# Editing a nanobody against a bacterial MmcQ/YjbR protein

The target, an MmcQ/YjbR family DNA-binding protein: MADVSREIVERLRAICLALPEAHEQTAWTGVRWRVRTRTFAHVLLIDDGRPDAYARFVADHGPVTVVTFRAPGDELEAHRQAGPPYFVARWGRDVVGLELREDTDWDELAELLTDSFCVMAPRKLVDRVERPGPAH

The starting nanobody: DVQLVESGGGVVQPGGSLRLSCVASGYTRSINSYGWYRQAPGKEREKVAHILRTGLIYYADSAKGRFTISRDESKNTVYLQMNSLRPEDTAAYYCRAISYYLRADYWGQGTLVTVSS

The two are predicted to dock like this:
Amino acid sequence: MADVSREIVERLRAICLALPEAHEQTAWTGVRWRVRTRTFAHVLLIDDGRPDAYARFVADHGPVTVVTFRAPGDELEAHRQAGPPYFVARWGRDVVGLELREDTDWDELAELLTDSFCVMAPRKLVDRVERPGPAH
Amino acid sequence: DVQLVESGGGVVQPGGSLRLSCVASGYTRSINSYGWYRQAPGKEREKVAHILRTGLIYYADSAKGRFTISRDESKNTVYLQMNSLRPEDTAAYYCRAISYYLRADYWGQGTLVTVSS
């Protein structure tokens, strides 16, 4: 019954599918975006403490929509120290989650998802990425 | 290619303050993270703090509460404000920039900080 809202999926789709050769896939829960065989973004709903694999890392066990992305090295450390609305999942390599809220900065999120794509993608695709940037 | 130039080091008494600057030039739009590291004589280089392009910050335990990292994007400059300095903060301080896009790691030449009476 509980699914990620259409509006949230559409916003994330617009960000993720703008990246070179990115594609969308329905996951076991929620929606994920992949480049080649690697996932760089995954949106899902945590509700009533489920799915447990995600709910254990957030204080609010639902309903809350989260998006996960890859953030190695310095990014992982900074997000771990920052804490909520971020969490670090221990079931995957360099996986950070963000609790989506009314005050979510979608421009910042677009940068995080683009960075995640660049971590996961072959270099030739990374070279084609157009960064979200400030006005001139 | 990215070049980093540190400045602001010097000699200061315990309890004093210094502000380090790191000016980045070149292809800086590729940089995901800027950081400050330090190396005291006879010790391993250690992270002090870093700041992501998004503005999110990390502090090592040794820096929390005394040091502040910040960034001025318009000047391509990263700062480390160091307060309540102690003799154990004596070290060469290095600016580091990381580009995940270029899979590259850049270091400055360092600036020396000496905390001594």
């Amino acid at each position: 019954m509980a699914d990620v809202s259409r509006e949230i999926v559409e916003r994330l789709r617009a960000i993720c599918l703008a990246l070179p050769e990115a594609h969308e896939q329905t996951a076991w829960t929620g929606v994920r975006w992949r480049v080649r065989t690697r996932t760089f973004a995954h949106v899902l709903l945590i509700d009533d403490g489920r799915p447990d694999a995600y709910a254990r890392f957030v204080a609010d066990h639902g309903p809350v929509t989260v998006v996960t992305f890859r953030a190695p090295g310095d990014e992982l450390e900074a997000h771990r120290q920052a804490g909520p609305p971020y969490f670090v999942a221990r079931w995957g390599r360099d996986v950070v989650g963000l609790e989506l809220r009314e005050d979510t900065d979608w421009d910042e999120l677009a940068e995080l998802l683009t960075d995640s794509f660049c971590v996961m993608a072959p270099r030739k695709l990374v070279d084609r990425v157009e960064r979200p940037g400030p006005a001139h | 290619d990215v070049q980093l130039v540190e400045s602001g080091g010097g000699v200061v008494q315990p309890g004093g303050s210094l502000r380090l600057s790191c000016v980045a030039s070149g292809y800086t739009r590729s940089i995901n993270s800027y950081g400050w590291y330090r190396q005291a004589p006879g010790k391993e280089r250690e992270k002090v703090a870093h700041i992501l392009r998004t503005g999110l910050i990390y502090y090592a335990d040794s820096a929390k509460g005394r040091f502040t990292i910040s960034r001025d994007e318009s000047k391509n400059t990263v700062y480390l404000q160091m307060n309540s300095l102690r003799p154990e903060d004596t070290a060469a301080y290095y600016c580091r920039a990381i580009s995940y896009y270029l899979r590259a790691d850049y270091w400055g030449q360092g600036t020396l900080v000496t905390v001594s009476s």

The site is largely helical and rich in acidic residues, including Asp74, Glu75, Glu77, Glu108 and Asp115. The nanobody's CDR2 lies across the target's Ala78, His79 and Ala82, while CDR3 reaches toward the stretch from Cys118 to Arg131. Numbering is sequential along each chain and follows no antibody scheme.

All structures and binding effects here are computed, not measured. Each trial starts from, and is compared with, the best design so far.

## Tyr58His + Leu102Phe

This pair is predicted to be very harmful. In CDR2, Tyr58 rests against the target's Glu77, Ala78 and Gln81, and the smaller histidine loses Gln81. CDR3 position 102 only grazes the target's Arg123 with either side chain. That makes position 58 the likelier cause, though the pair cannot settle it.

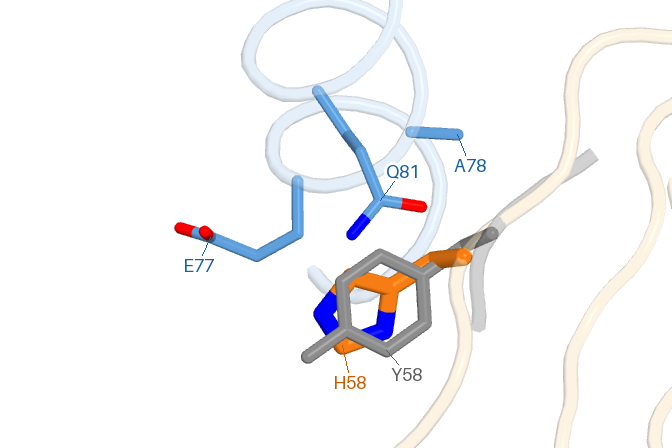
Tyr58His beside target Glu77, Ala78 and Gln81, with the old side chain gray, the new one orange and target residues blue. In every panel, a dashed line is a polar contact in that particular model; the text goes by what most predictions agree on, which may be fewer bonds.

## Asn32Ser + Arg103Lys

Predicted affinity is higher, and both replacements are carried forward. In CDR3, Arg103 hydrogen-bonds to the backbone of the target's Ala121. Lysine keeps that bond, adds one to the Cys118 backbone and lies against Arg123. In CDR1, Ser32 gives up asparagine's bond to the target's Asp115. Lysine's fit may explain the gain, but neither change is tested alone.

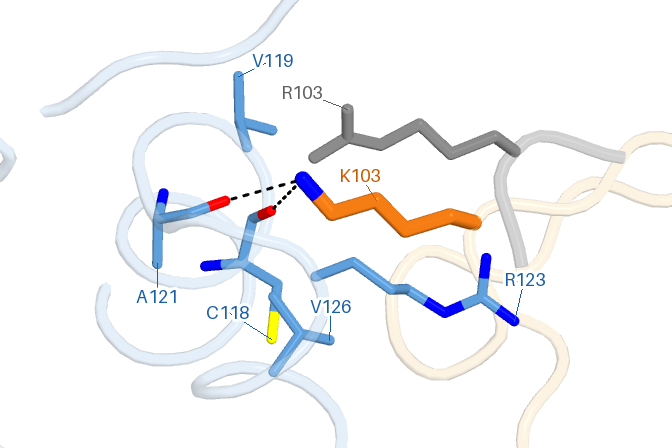
Arg103Lys with target Cys118, Val119, Ala121, Arg123 and Val126.

## Tyr58Lys

This variant is expected to be a much weaker binder. Lysine touches the same target residues as tyrosine but forms no salt bridge with Glu77, and the binder's Lys47 loses its own bridge to that residue. A flexible chain is probably a poor substitute for a broad ring on this helix.

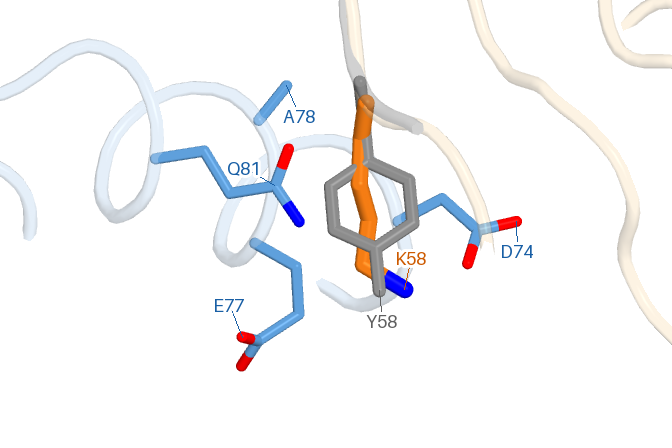
Tyr58Lys with target Asp74, Glu77, Ala78 and Gln81.

## Leu56Arg

Predicted affinity is far lower. Leu56 in CDR2 nestles against the target's Ala78, His79 and Ala82. Arginine leaves them to hydrogen-bond with Tyr86 and form a salt bridge with Glu108. These polar contacts apparently cannot repay the loss of snug, greasy packing.

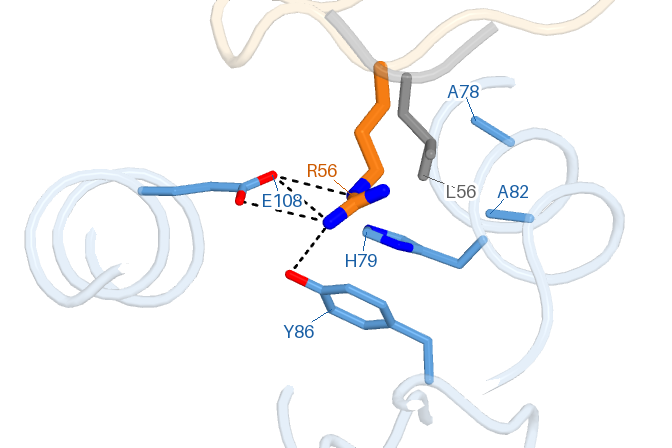
Leu56Arg with target Ala78, His79, Ala82, Tyr86 and Glu108.

## Ile57Thr

The replacement is predicted to be harmless, but offers no gain and is not kept. Both side chains only brush the target's Ala78 and Gln81, which probably explains why this CDR2 position tolerates a polar residue.

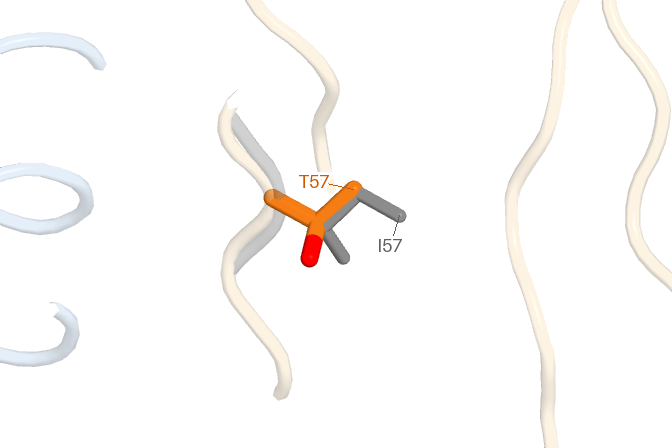
Ile57Thr, with no target residue near enough to be drawn.

## His50Arg

Arginine here is predicted to be very harmful. His50 in CDR2 sits against the target's Asp74 and hydrogen-bonds to its backbone. Arginine trades that bond for a salt bridge with Asp74, while the binder's Leu56 loses touch with the target's Ala78. The charge suits the site, but the longer chain may disturb nearby packing.

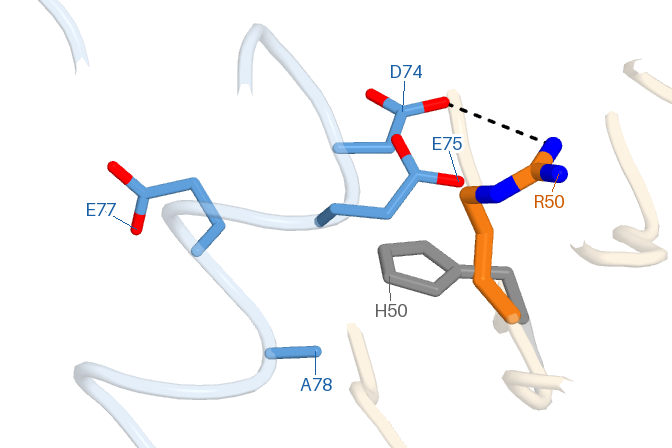
His50Arg with target Asp74, Glu75, Glu77 and Ala78.

## Tyr100Val

Expect a weaker binder from this one. In CDR3, Tyr100 fits among the target's Pro72, Glu75, Asp115 and Val119. Valine loses Pro72 and hardly reaches the others, so it seems too short to fill the space.

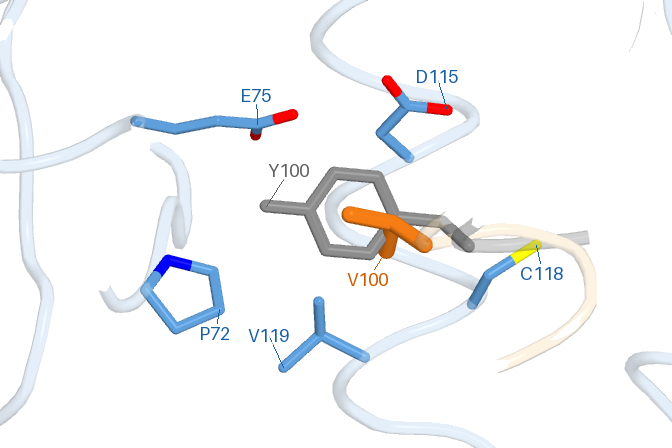
Tyr100Val with target Pro72, Glu75, Asp115, Cys118 and Val119.

## Thr54Ser + Ser99Ala

Predicted affinity is essentially unchanged, and the pair is set aside. Thr54 in CDR2 touches the target's Glu108 and Leu112, while serine, a methyl group smaller, keeps only Glu108. CDR3 position 99 has no lasting target contact before or after.

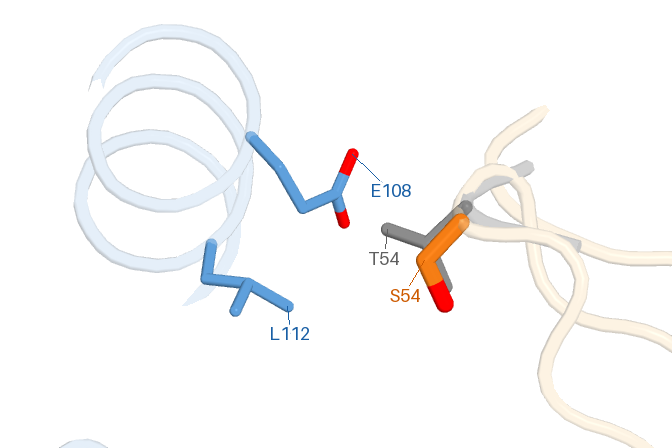
Thr54Ser with target Glu108 and Leu112.

## Tyr100His

Histidine is predicted to be helpful and joins the best design so far. It preserves tyrosine's packing against the target's Pro72, Glu75, Asp115 and Val119, and adds a hydrogen bond to Glu75. The binder's Ser32 and Ser33 also bond to Glu75, while Ser33 and His50 lose their bonds to Asp74. A compact, polar ring seems well suited to this acidic pocket.

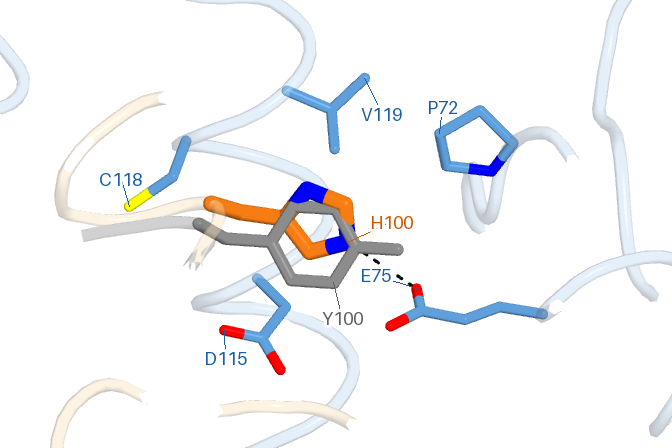
Tyr100His with target Pro72, Glu75, Asp115, Cys118 and Val119.

## His100Phe

Predicted affinity is lower with phenylalanine. It touches the same target residues as histidine but cannot hydrogen-bond to Glu75, and the binder's Ser32 loses its Glu75 bond too. This suggests that histidine contributes through polarity as well as shape.

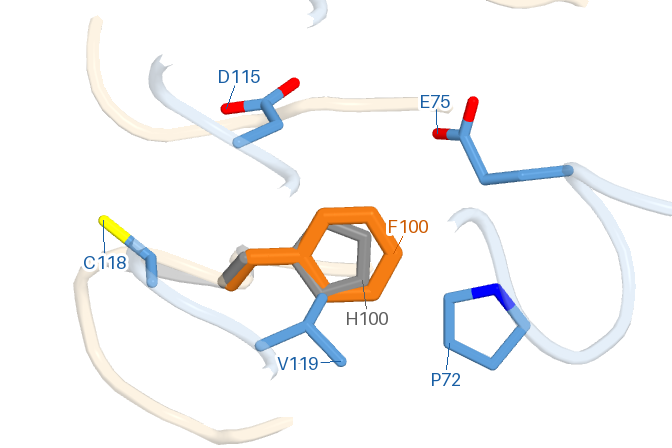
His100Phe with target Pro72, Glu75, Asp115, Cys118 and Val119.

## Tyr58Thr + Tyr59Pro

The result is expected to be a far weaker binder. Threonine keeps the contacts of Tyr58 and even bonds to the backbone of the target's Ala78. Proline, lacking an amide hydrogen, loses the backbone hydrogen bond between Tyr59 and the target's Gln81. Either that loss or the missing ring at 58 could be responsible.

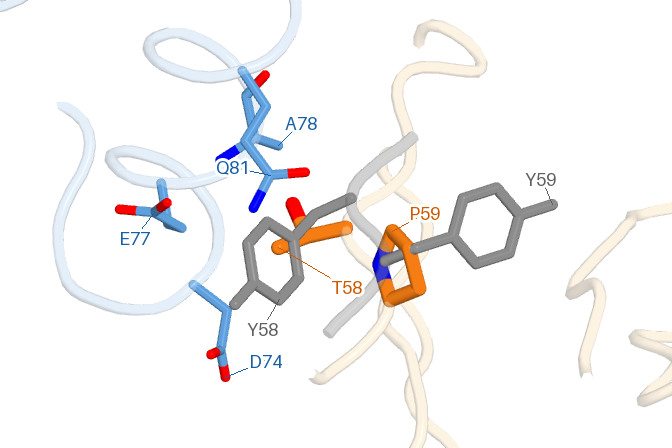
Tyr58Thr + Tyr59Pro with target Asp74, Glu77, Ala78 and Gln81.

## His100Tyr + Lys103Asn

Together these are predicted to be harmful. Tyrosine bonds to the backbone of the target's Asp74 in place of Glu75, and the binder's Ser32 and Ser33 also let go of Glu75. The short Asn103 loses lysine's hold on the target's Cys118, Ala121, Arg123 and Val126. Undoing His100 could explain the drop by itself, so asparagine's share is unclear.

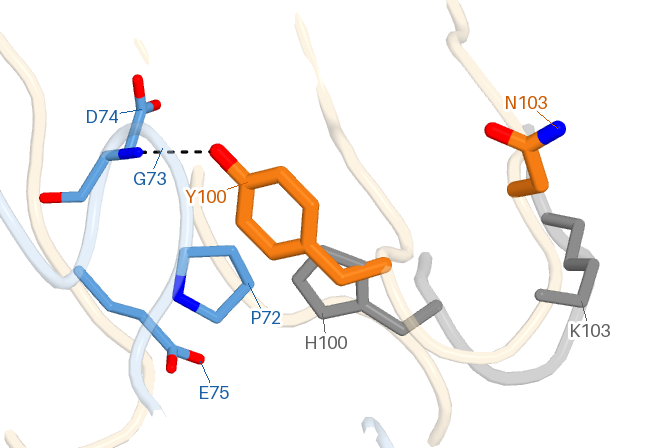
His100Tyr + Lys103Asn, with the old binder laid onto the new pose, near target Pro72, Gly73, Asp74 and Glu75.

## Tyr101Trp + Leu102Val

Predicted affinity falls sharply. In CDR3, tryptophan keeps tyrosine's contacts with the target's Val129 and Arg131 and adds Glu130, while Val102 retains the backbone bond to the target's Arg123. Some neighboring contacts slip, including binder Lys103 against target Val126, but the contacts do not readily explain so large a loss.

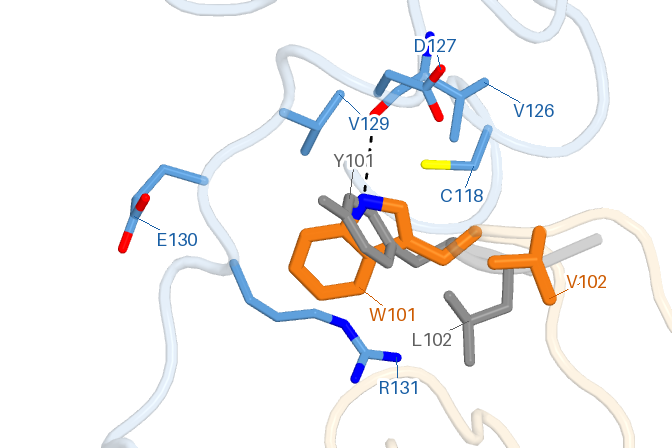
Tyr101Trp + Leu102Val with target Cys118, Val126, Asp127, Val129, Glu130 and Arg131.

## Tyr27Phe + Leu56Ile

This design is expected to be a stronger binder, and both replacements stay. In the best design so far, Leu56 touches the target's His79, Ala82 and Tyr86. Isoleucine remains hydrophobic and exchanges Ala82 for Ala78. In CDR1, Phe27 loses tyrosine's faint contact with the target's Arg131, while nearby Arg29 gains hydrogen bonds to the target backbone at Val126 and Val129. The benefit could come from either loop.

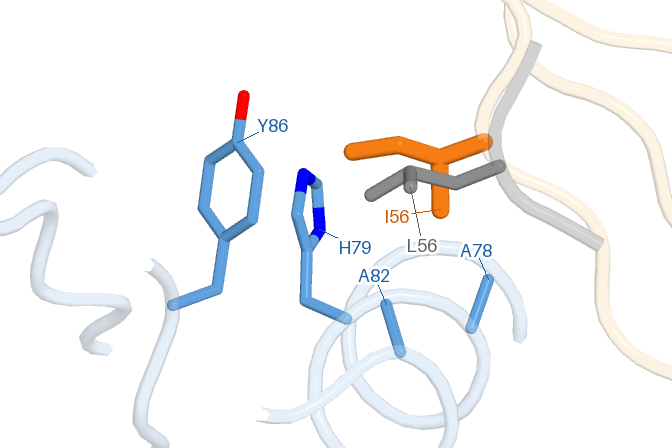
Leu56Ile with target Ala78, His79, Ala82 and Tyr86.

## Ile56Phe + Ile98Tyr

The combination is predicted to be very harmful. Phe56 shifts from the target's Ala78 to Ala82, and Tyr98 in CDR3 loses isoleucine's light touch on the target's Glu75. The binder's Arg29, Ser32 and Ser33 also lose bonds to Val126, Asp115 and Glu75, respectively. Either added ring may be too bulky.

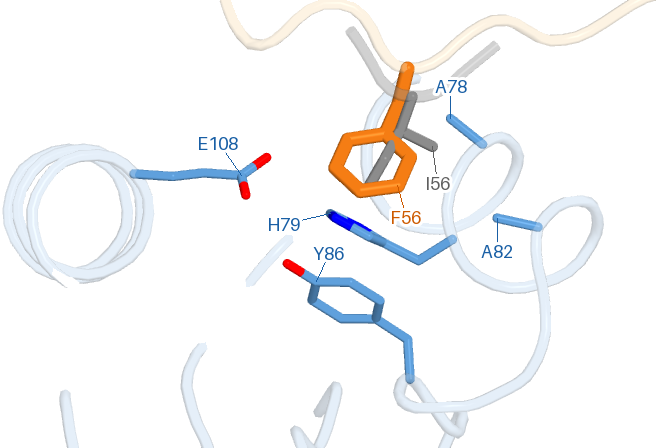
Ile56Phe with target Ala78, His79, Ala82, Tyr86 and Glu108.

## What this target wants

The best design overall carries Tyr27Phe + Asn32Ser + Leu56Ile + Tyr100His + Arg103Lys. Its modelled interface is confident, and its predicted affinity is far higher than that of the starting nanobody.

The final sequence: DVQLVESGGGVVQPGGSLRLSCVASGFTRSISSYGWYRQAPGKEREKVAHILRTGIIYYADSAKGRFTISRDESKNTVYLQMNSLRPEDTAAYYCRAISHYLKADYWGQGTLVTVSS

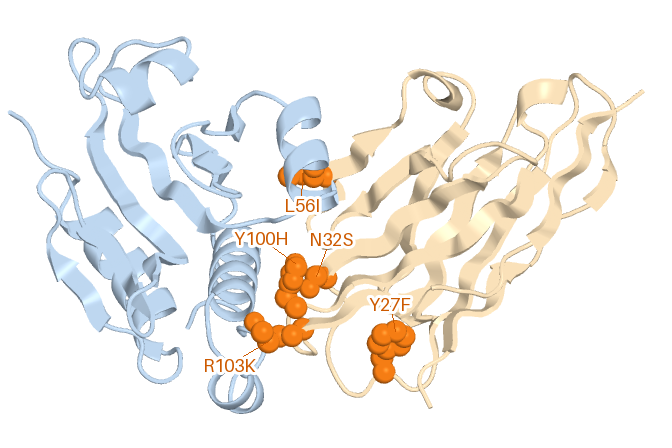
The final complex, with the target pale blue, the binder pale orange and side chains that differ from the start as orange spheres.

In CDR2, the predictions favor a medium-sized aliphatic residue at 56 against the target's Ala78, His79 and Tyr86. They also favor keeping His50 beside Asp74, the ring of Tyr58 over Glu77, Ala78 and Gln81, and probably the backbone bond from position 59 to Gln81. Binder positions 54, 57 and 99 appear tolerant of modest changes.

In CDR3, they favor histidine at 100, which both fills its pocket and bonds to the target's Glu75. With less certainty, they support Tyr101 against the target's Val129 and Arg131, and a lysine at 103 long enough to reach the target backbone from Cys118 to Ala121.

The predictions argue against a small or purely nonpolar residue at 100, and suggest caution with extra bulk at 56, 98 or 101. They also discourage adding positive charge merely because the site is acidic: arginine at 50 or 56 and lysine at 58 each sharply lower predicted affinity, even where a salt bridge forms.